How can a helical minibinder grip a surface that offers so much bare loop backbone? This site on archaeal small ribosomal subunit protein uS8 mixes exposed peptide groups with acidic side chains and hydrophobic patches, so a binder must cover nonpolar surface while replacing the hydrogen bonds that water provides. All structures and changes in binding described here are computed, and none is confirmed by experiment.

Target: MQFDPLSDAFVRIFNAEQAGHYEVTVSPASKLLGNMLSIMQVSGYVGEYQQVEDGRGGSFRVELIGAINRCGVIKPRHSVRRTDFDKWESRYLPAQDFGLLILTTNQGIMNHHDAKKERVGGRLLAYIF

Starting binder: GLTPEEFRERMRRIRRRFRELRRRFRKMKRKTPESFRRLMEKQERIYEEYLRVREELERKRAQ

Modelled complex:
Amino acid sequence: MQFDPLSDAFVRIFNAEQAGHYEVTVSPASKLLGNMLSIMQVSGYVGEYQQVEDGRGGSFRVELIGAINRCGVIKPRHSVRRTDFDKWESRYLPAQDFGLLILTTNQGIMNHHDAKKERVGGRLLAYIF
Amino acid sequence: GLTPEEFRERMRRIRRRFRELRRRFRKMKRKTPESFRRLMEKQERIYEEYLRVREELERKRAQ
């Protein structure tokens, strides 16, 4: 029984990367998941991804390139003040400049580097390194 | 040009380089900001090669 589709998707991505698979399919293809995959792709953690229609919510087929050391969702979705990113980086990432936190903000879904530049806070969604 | 077989072979090489980098990350004895910075720089260079391979594949398909 599935409680959290985003958590399930990140577990599937991590497991497939660890197994050395060249791709993984995750579902459902929500806008949230798509936005997160876009950030992961732009940041160099996954390759190309495509939405595949299955007559329902769809799926994403994601190319794995071997760049992920670890990833997962963050529960609960902690509130992060715009001045407090260093605390959360040290909790989830091995170093300040290694890896990403992904968060939702009033300006959209973004990584923590962009959130610092925009000087916005938000709620944590995931980490990847 | 880049055939599907050539693409797969180039991708195997890229994945091997990333796996080697991940092994180095796990076996790192001194985890300093500079050592992480060096790992990140290598990771970026490998990903740039991936983008070049992808661009070459996309150019071939558009012809």

The binder's first helix presents R15, F18, R22 and F25, and its second presents F36, M40, Y47, Y50 and R54. Each variant is built from and compared with the template, the best design so far. Substitutions carry forward only when a variant ranks better.

## Variant 1

What do F18H, M40E and R61L do together?

Prediction: The variant ranks worse. Histidine keeps phenylalanine's packing against target I65, G66 and A67, and position 61 has no lasting contact either way. Glutamate gives up methionine's packing on target F98 and grazes acidic D97. That poor match may explain the result, though it is not tested alone.

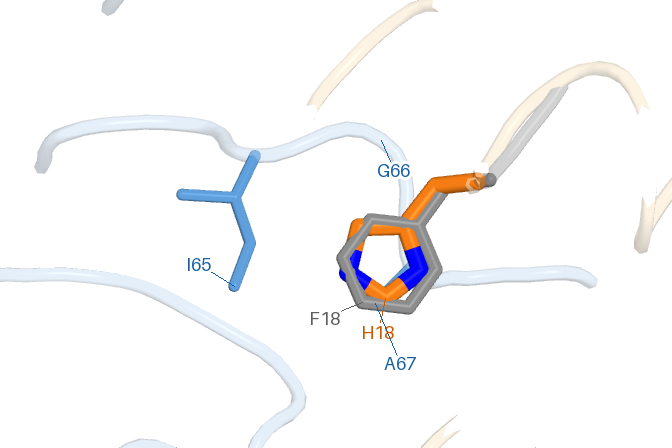
F18H beside target I65, G66 and A67, with the old side chain gray, the new one orange and the target blue. Dashes in these pictures mark polar contacts in a single prediction; a bond that most other predictions lack is treated as absent in the text.

## Variant 2

How does R15I fare?

Prediction: It is expected to be a far weaker binder. Arginine lies against target Y22 and I65, forms a salt bridge with E63 and hydrogen-bonds to the L64 backbone. Isoleucine can supply neither polar interaction, probably the reason no reliable binding arrangement emerges.

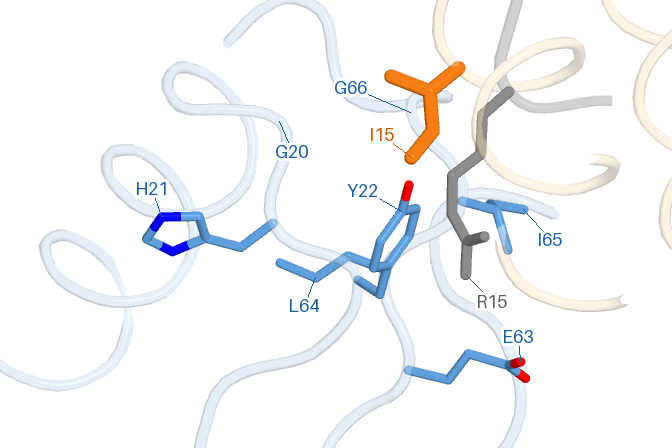
R15I near target Y22, E63, L64 and I65.

## Variant 3

What follows from pairing Y50F with R54K?

Prediction: The pair ranks far worse, and the binder's placement becomes uncertain. In the template, Y50 hydrogen-bonds to target E63 and the E48 backbone, while R54 forms a salt bridge with that same E63. Lysine keeps the charge, so the missing tyrosine hydroxyl is the likelier cause.

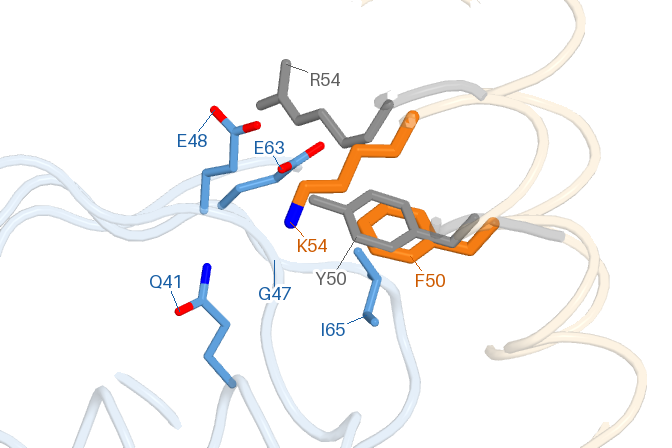
Y50F and R54K near target E48, E63 and I65.

## Variant 4

What is the effect of R22S?

Prediction: A much weaker binder is expected, with no dependable pose. Arginine hydrogen-bonds to the backbone of target G66 and I68 and rests against N69. Serine can also donate a hydrogen bond, but is probably too short to reach.

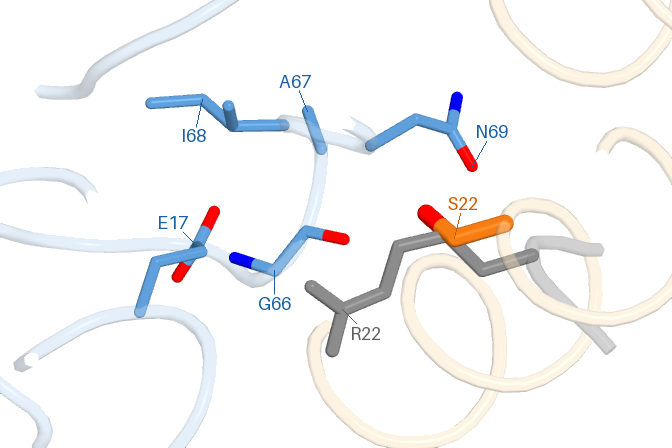
R22S laid onto the template's pose, near target G66, I68 and N69.

## Variant 5

Where does the combination of R12I, Y47F and R54K rank?

Prediction: It ranks better and becomes the template. Position 12 still only brushes target Y22. Phenylalanine loses tyrosine's hydrogen bonds to the backbone of target Q41 and V46 but keeps the packing on G44 and I65. Lysine retains the salt bridge to target E63 and adds one to E48, although binder E58 now lies near that like charge. No single substitution can take the credit.

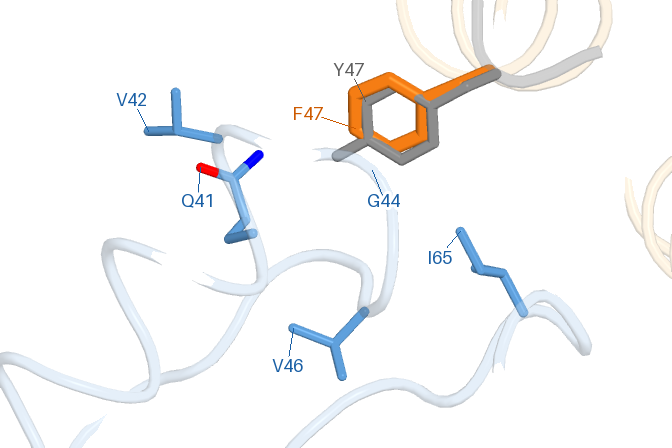
Y47F near target Q41, G44, V46 and I65.

## Variant 6

How does the binder respond to R19G, F25Y and F47K?

Prediction: It ranks far worse, and its pose shifts. Tyrosine loses F25's contacts with target P94 and F98. Lysine hydrogen-bonds to target Y45 but leaves I65, and binder F36 slips off target A95 and F98. New contacts elsewhere apparently cannot repay the lost hydrophobic packing. Glycine, at the edge of the interface, may also loosen the first helix.

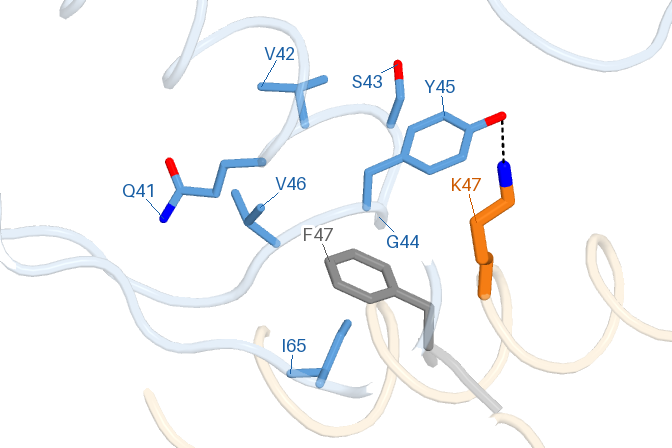
F47K near target G44, Y45 and I65.

## Variant 7

What happens with F36L, M40D and F47Y?

Prediction: This variant is expected to be a weaker binder. Tyrosine regains its bonds to the target Q41 and V46 backbone, but leucine no longer reaches target P94, and aspartate puts a charge against target F98. Poorer coverage of this nonpolar patch is a plausible cause.

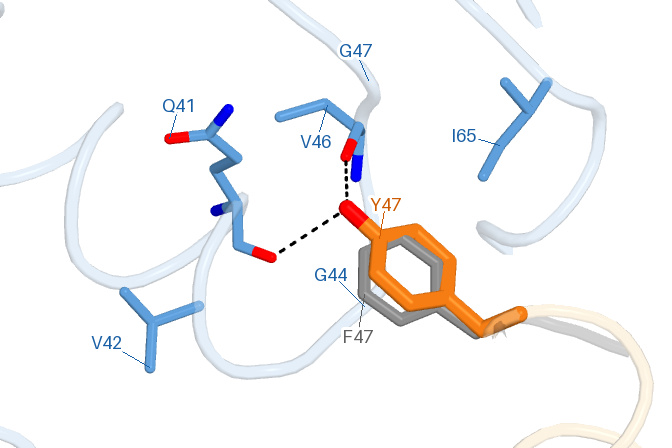
F47Y near target Q41, G44, V46 and I65.

## Variant 8

What does P33R change?

Prediction: The design ranks far worse and cannot be placed reliably. Binder P33 has no persistent target contact, so contacts do not explain this. Proline may help shape the start of the second helix.

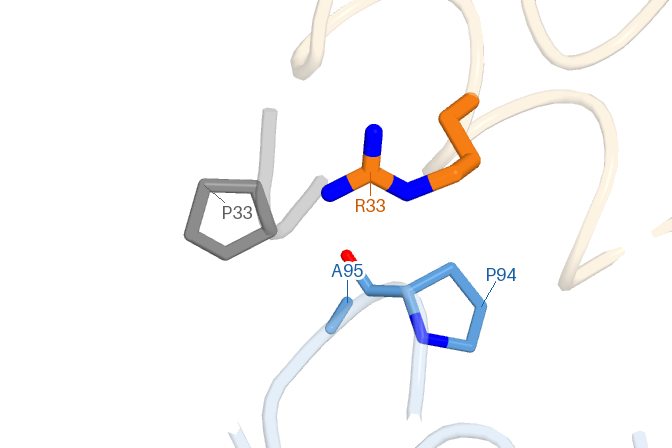
P33R laid onto the template's pose, near target P94 and A95.

## Variant 9

How does the charge reversal R22E turn out?

Prediction: Much weaker binding is expected, and no convincing complex forms in the model. Glutamate is longer than serine, but cannot donate the hydrogen bonds that arginine offers the target backbone around I68.

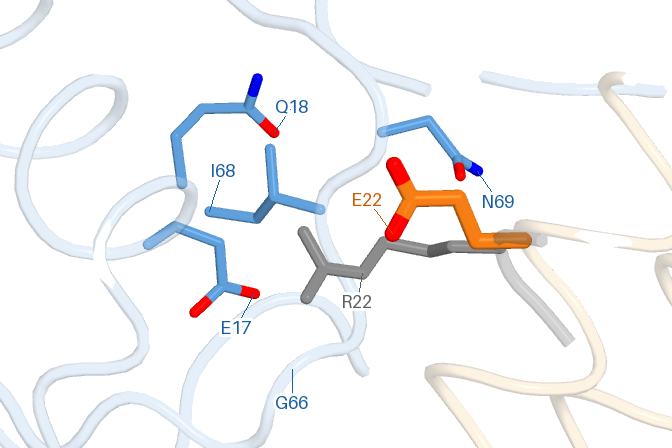
R22E near target E17, G66, I68 and N69.

## Variant 10

What comes of combining F36Y and Y50R?

Prediction: The combination ranks far worse, leaving the pose unresolved. F36Y adds a hydroxyl to a ring that sits on nonpolar target P94, A95 and F98. Y50R removes a ring fitted against target G47, E63 and I65. Either could be responsible, even though arginine's charge complements target E63.

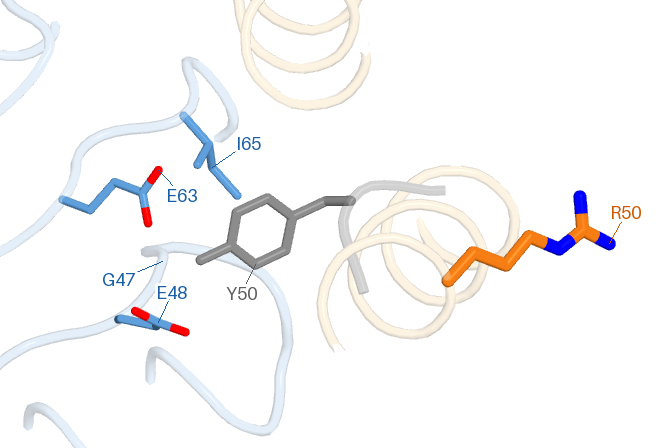
Y50R laid onto the template's pose, near target E48, E63 and I65.

## Variant 11

How do M40Y and Y50N compare with the template?

Prediction: Together they are expected to give a far weaker binder, of uncertain orientation. Asparagine probably lacks the reach and surface to replace Y50 against target E48, E63 and I65. The bulkier residue at 40, where methionine meets target F98, may also contribute.

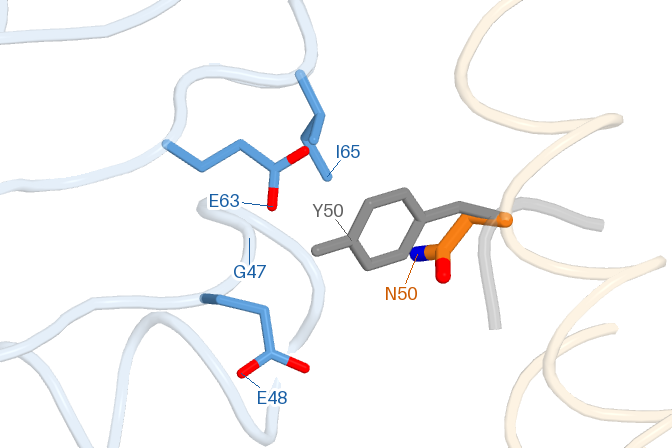
Y50N near target G47, E48, E63 and I65.

## Variant 12

What does Q43F do?

Prediction: It ranks far worse, with no trustworthy pose. Glutamine only skims target G44, Y45 and A67. A rigid ring may crowd this spot or cover backbone groups without offering them hydrogen bonds.

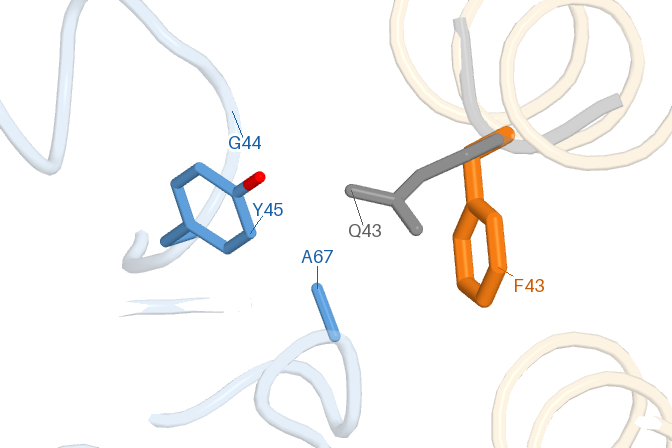
Q43F laid onto the template's pose, near target G44, Y45 and A67.

## Variant 13

What does Q43R do at the same position?

Prediction: This variant is expected to be a stronger binder and becomes the template. Where glutamine makes only glancing contact, arginine hydrogen-bonds to the backbone of target S43 and G44 and lies against Y45. Binder L39 also gains contact with target F98. A long, flexible donor seems to suit this stretch of backbone.

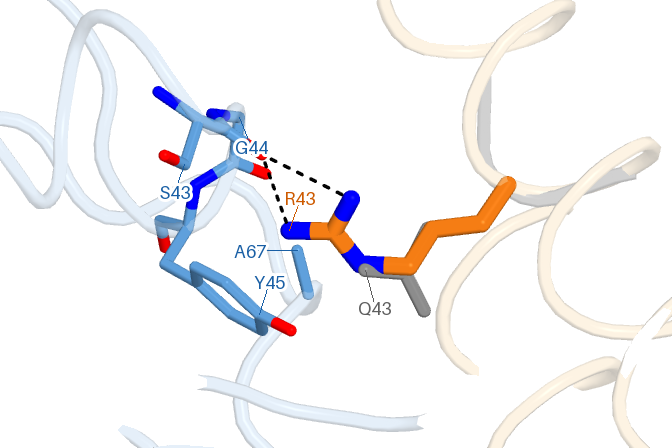
Q43R near target S43, G44, Y45 and A67.

## Variant 14

Where do I12F and M40H leave the design?

Prediction: It ranks about the same, so the template stays. Phenylalanine, like isoleucine, hardly engages target Y22. Histidine exchanges methionine's packing on target F98 for light contact with D97 and F98, suggesting some latitude at binder position 40.

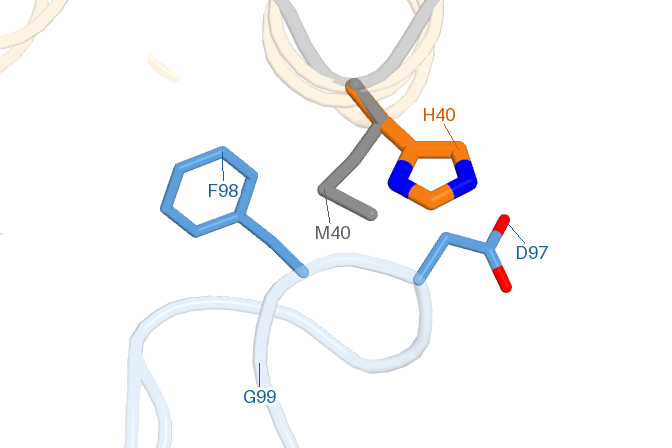
M40H near target D97 and F98.

## Variant 15

What is the result of F47G?

Prediction: A far weaker binder is expected. Glycine loses the ring's packing on target G44 and I65, and binder L39 parts from target F98. The uncovered surface is a likely cause, perhaps compounded by glycine's low helix propensity.

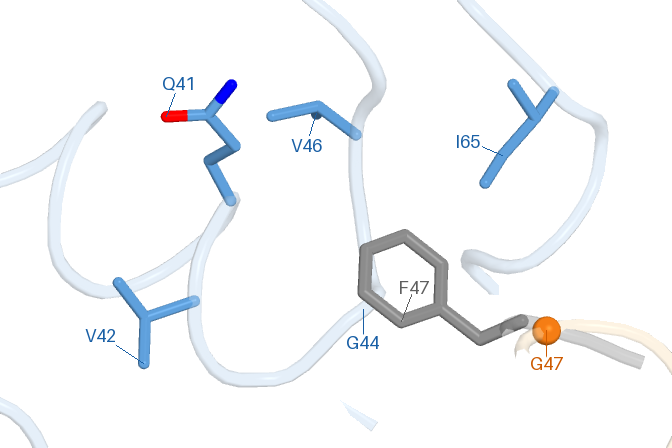
F47G near target G44 and I65.

## Variant 16

How do R22Y and F25T fare together?

Prediction: They rank far worse. Tyrosine still touches target N69 but lacks arginine's bond to the I68 backbone. Threonine keeps only target F98 from F25's contacts, losing N69, P94 and F129. The salt bridge between binder R15 and target E63 also disappears, so both polar and nonpolar losses may count.

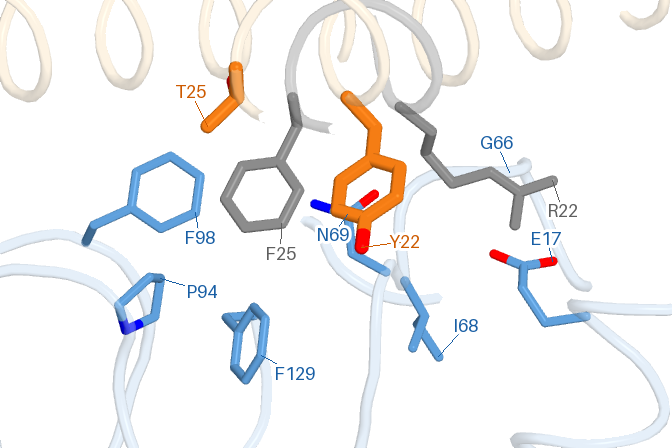
R22Y and F25T near target I68, N69, P94, F98 and F129.

## Variant 17

What happens when F18H is paired with E44L?

Prediction: The pair ranks better and carries forward. Histidine preserves the packing on target I65, G66 and A67 and adds a hydrogen bond to the I65 backbone. Leucine grazes target S43, where glutamate has no stable contact. Binder R22 gains a bond to target Q18 and packing on I68, while binder R43 reaches target A67. F18H also appears in the worse-ranked variant 1, so its context seems to matter, and neither substitution is isolated here.

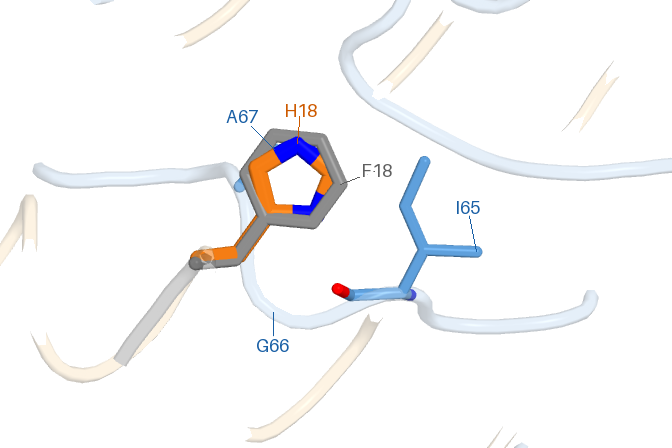
F18H near target I65, G66 and A67.

## Variant 18

How does R43N affect the design?

Prediction: It is expected to bind much more weakly, and its position on the target is unclear. Asparagine is polar, but probably too short to reproduce arginine's bonds to the target S43 and G44 backbone or its packing on Y45 and A67.

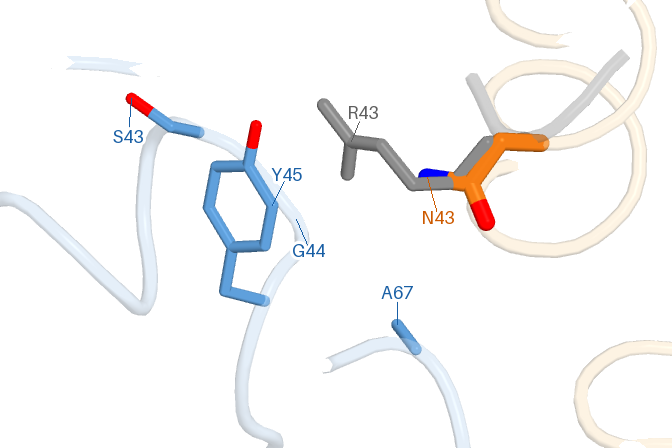
R43N near target S43, G44, Y45 and A67.

## Variant 19

What do R22L and F47W produce?

Prediction: The variant ranks far worse. Leucine keeps contact with target N69 but loses arginine's hydrogen bonds to Q18, G66 and I68. Tryptophan retains the packing on target G44 and I65 and adds Q41, while binder R26 gains a bond to target N69. Losing R22 is the likelier cause, given the other results at that position.

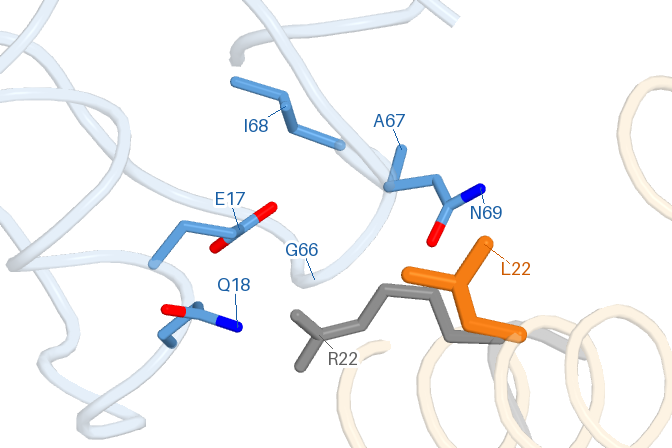
R22L near target Q18, G66, I68 and N69.

## The resulting design

Variant 17 is the best overall and ranks far better than the start, with a confidently predicted interface. It carries R12I, F18H, Q43R, E44L, Y47F and R54K.

Final binder: GLTPEEFRERMIRIRRRHRELRRRFRKMKRKTPESFRRLMEKRLRIFEEYLRVKEELERKRAQ

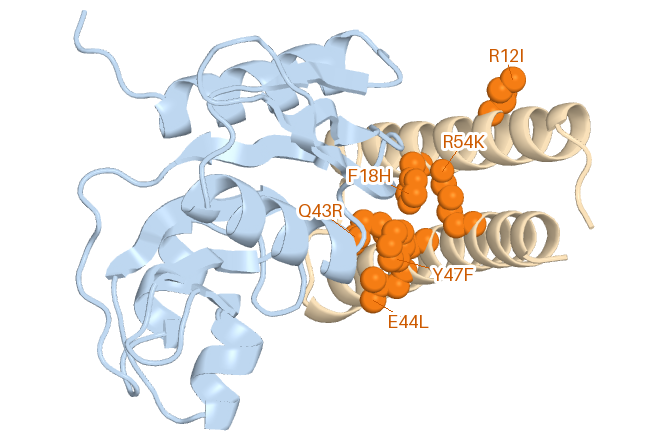
The final complex, with the target pale blue, the binder pale orange and side chains that differ from the start as orange spheres.

## What this target wants

The predictions favor long hydrogen-bond donors facing the target's exposed backbone, specifically arginine at binder positions 15, 22 and 43. Histidine at 18 fits the same pattern, though its own contribution is unproven. Binder R15, Y50 and K54 meet acidic target E63, which appears to suit positive charges and a tyrosine hydroxyl.

They also favor aromatic cover for nonpolar surface: binder F47 on target G44 and I65, and binder F25 and F36 around target P94 and F98, with an uncharged residue such as methionine at 40. Tyrosine's hydroxyl looks dispensable at 47 but valuable at 50, although both inferences rest on combined substitutions.

The modelled outcomes argue against replacing those arginines, stripping the ring from 47 or, less certainly, placing an acid at 40. They also favor keeping binder P33, which shows that a residue can matter without a steady contact with the target.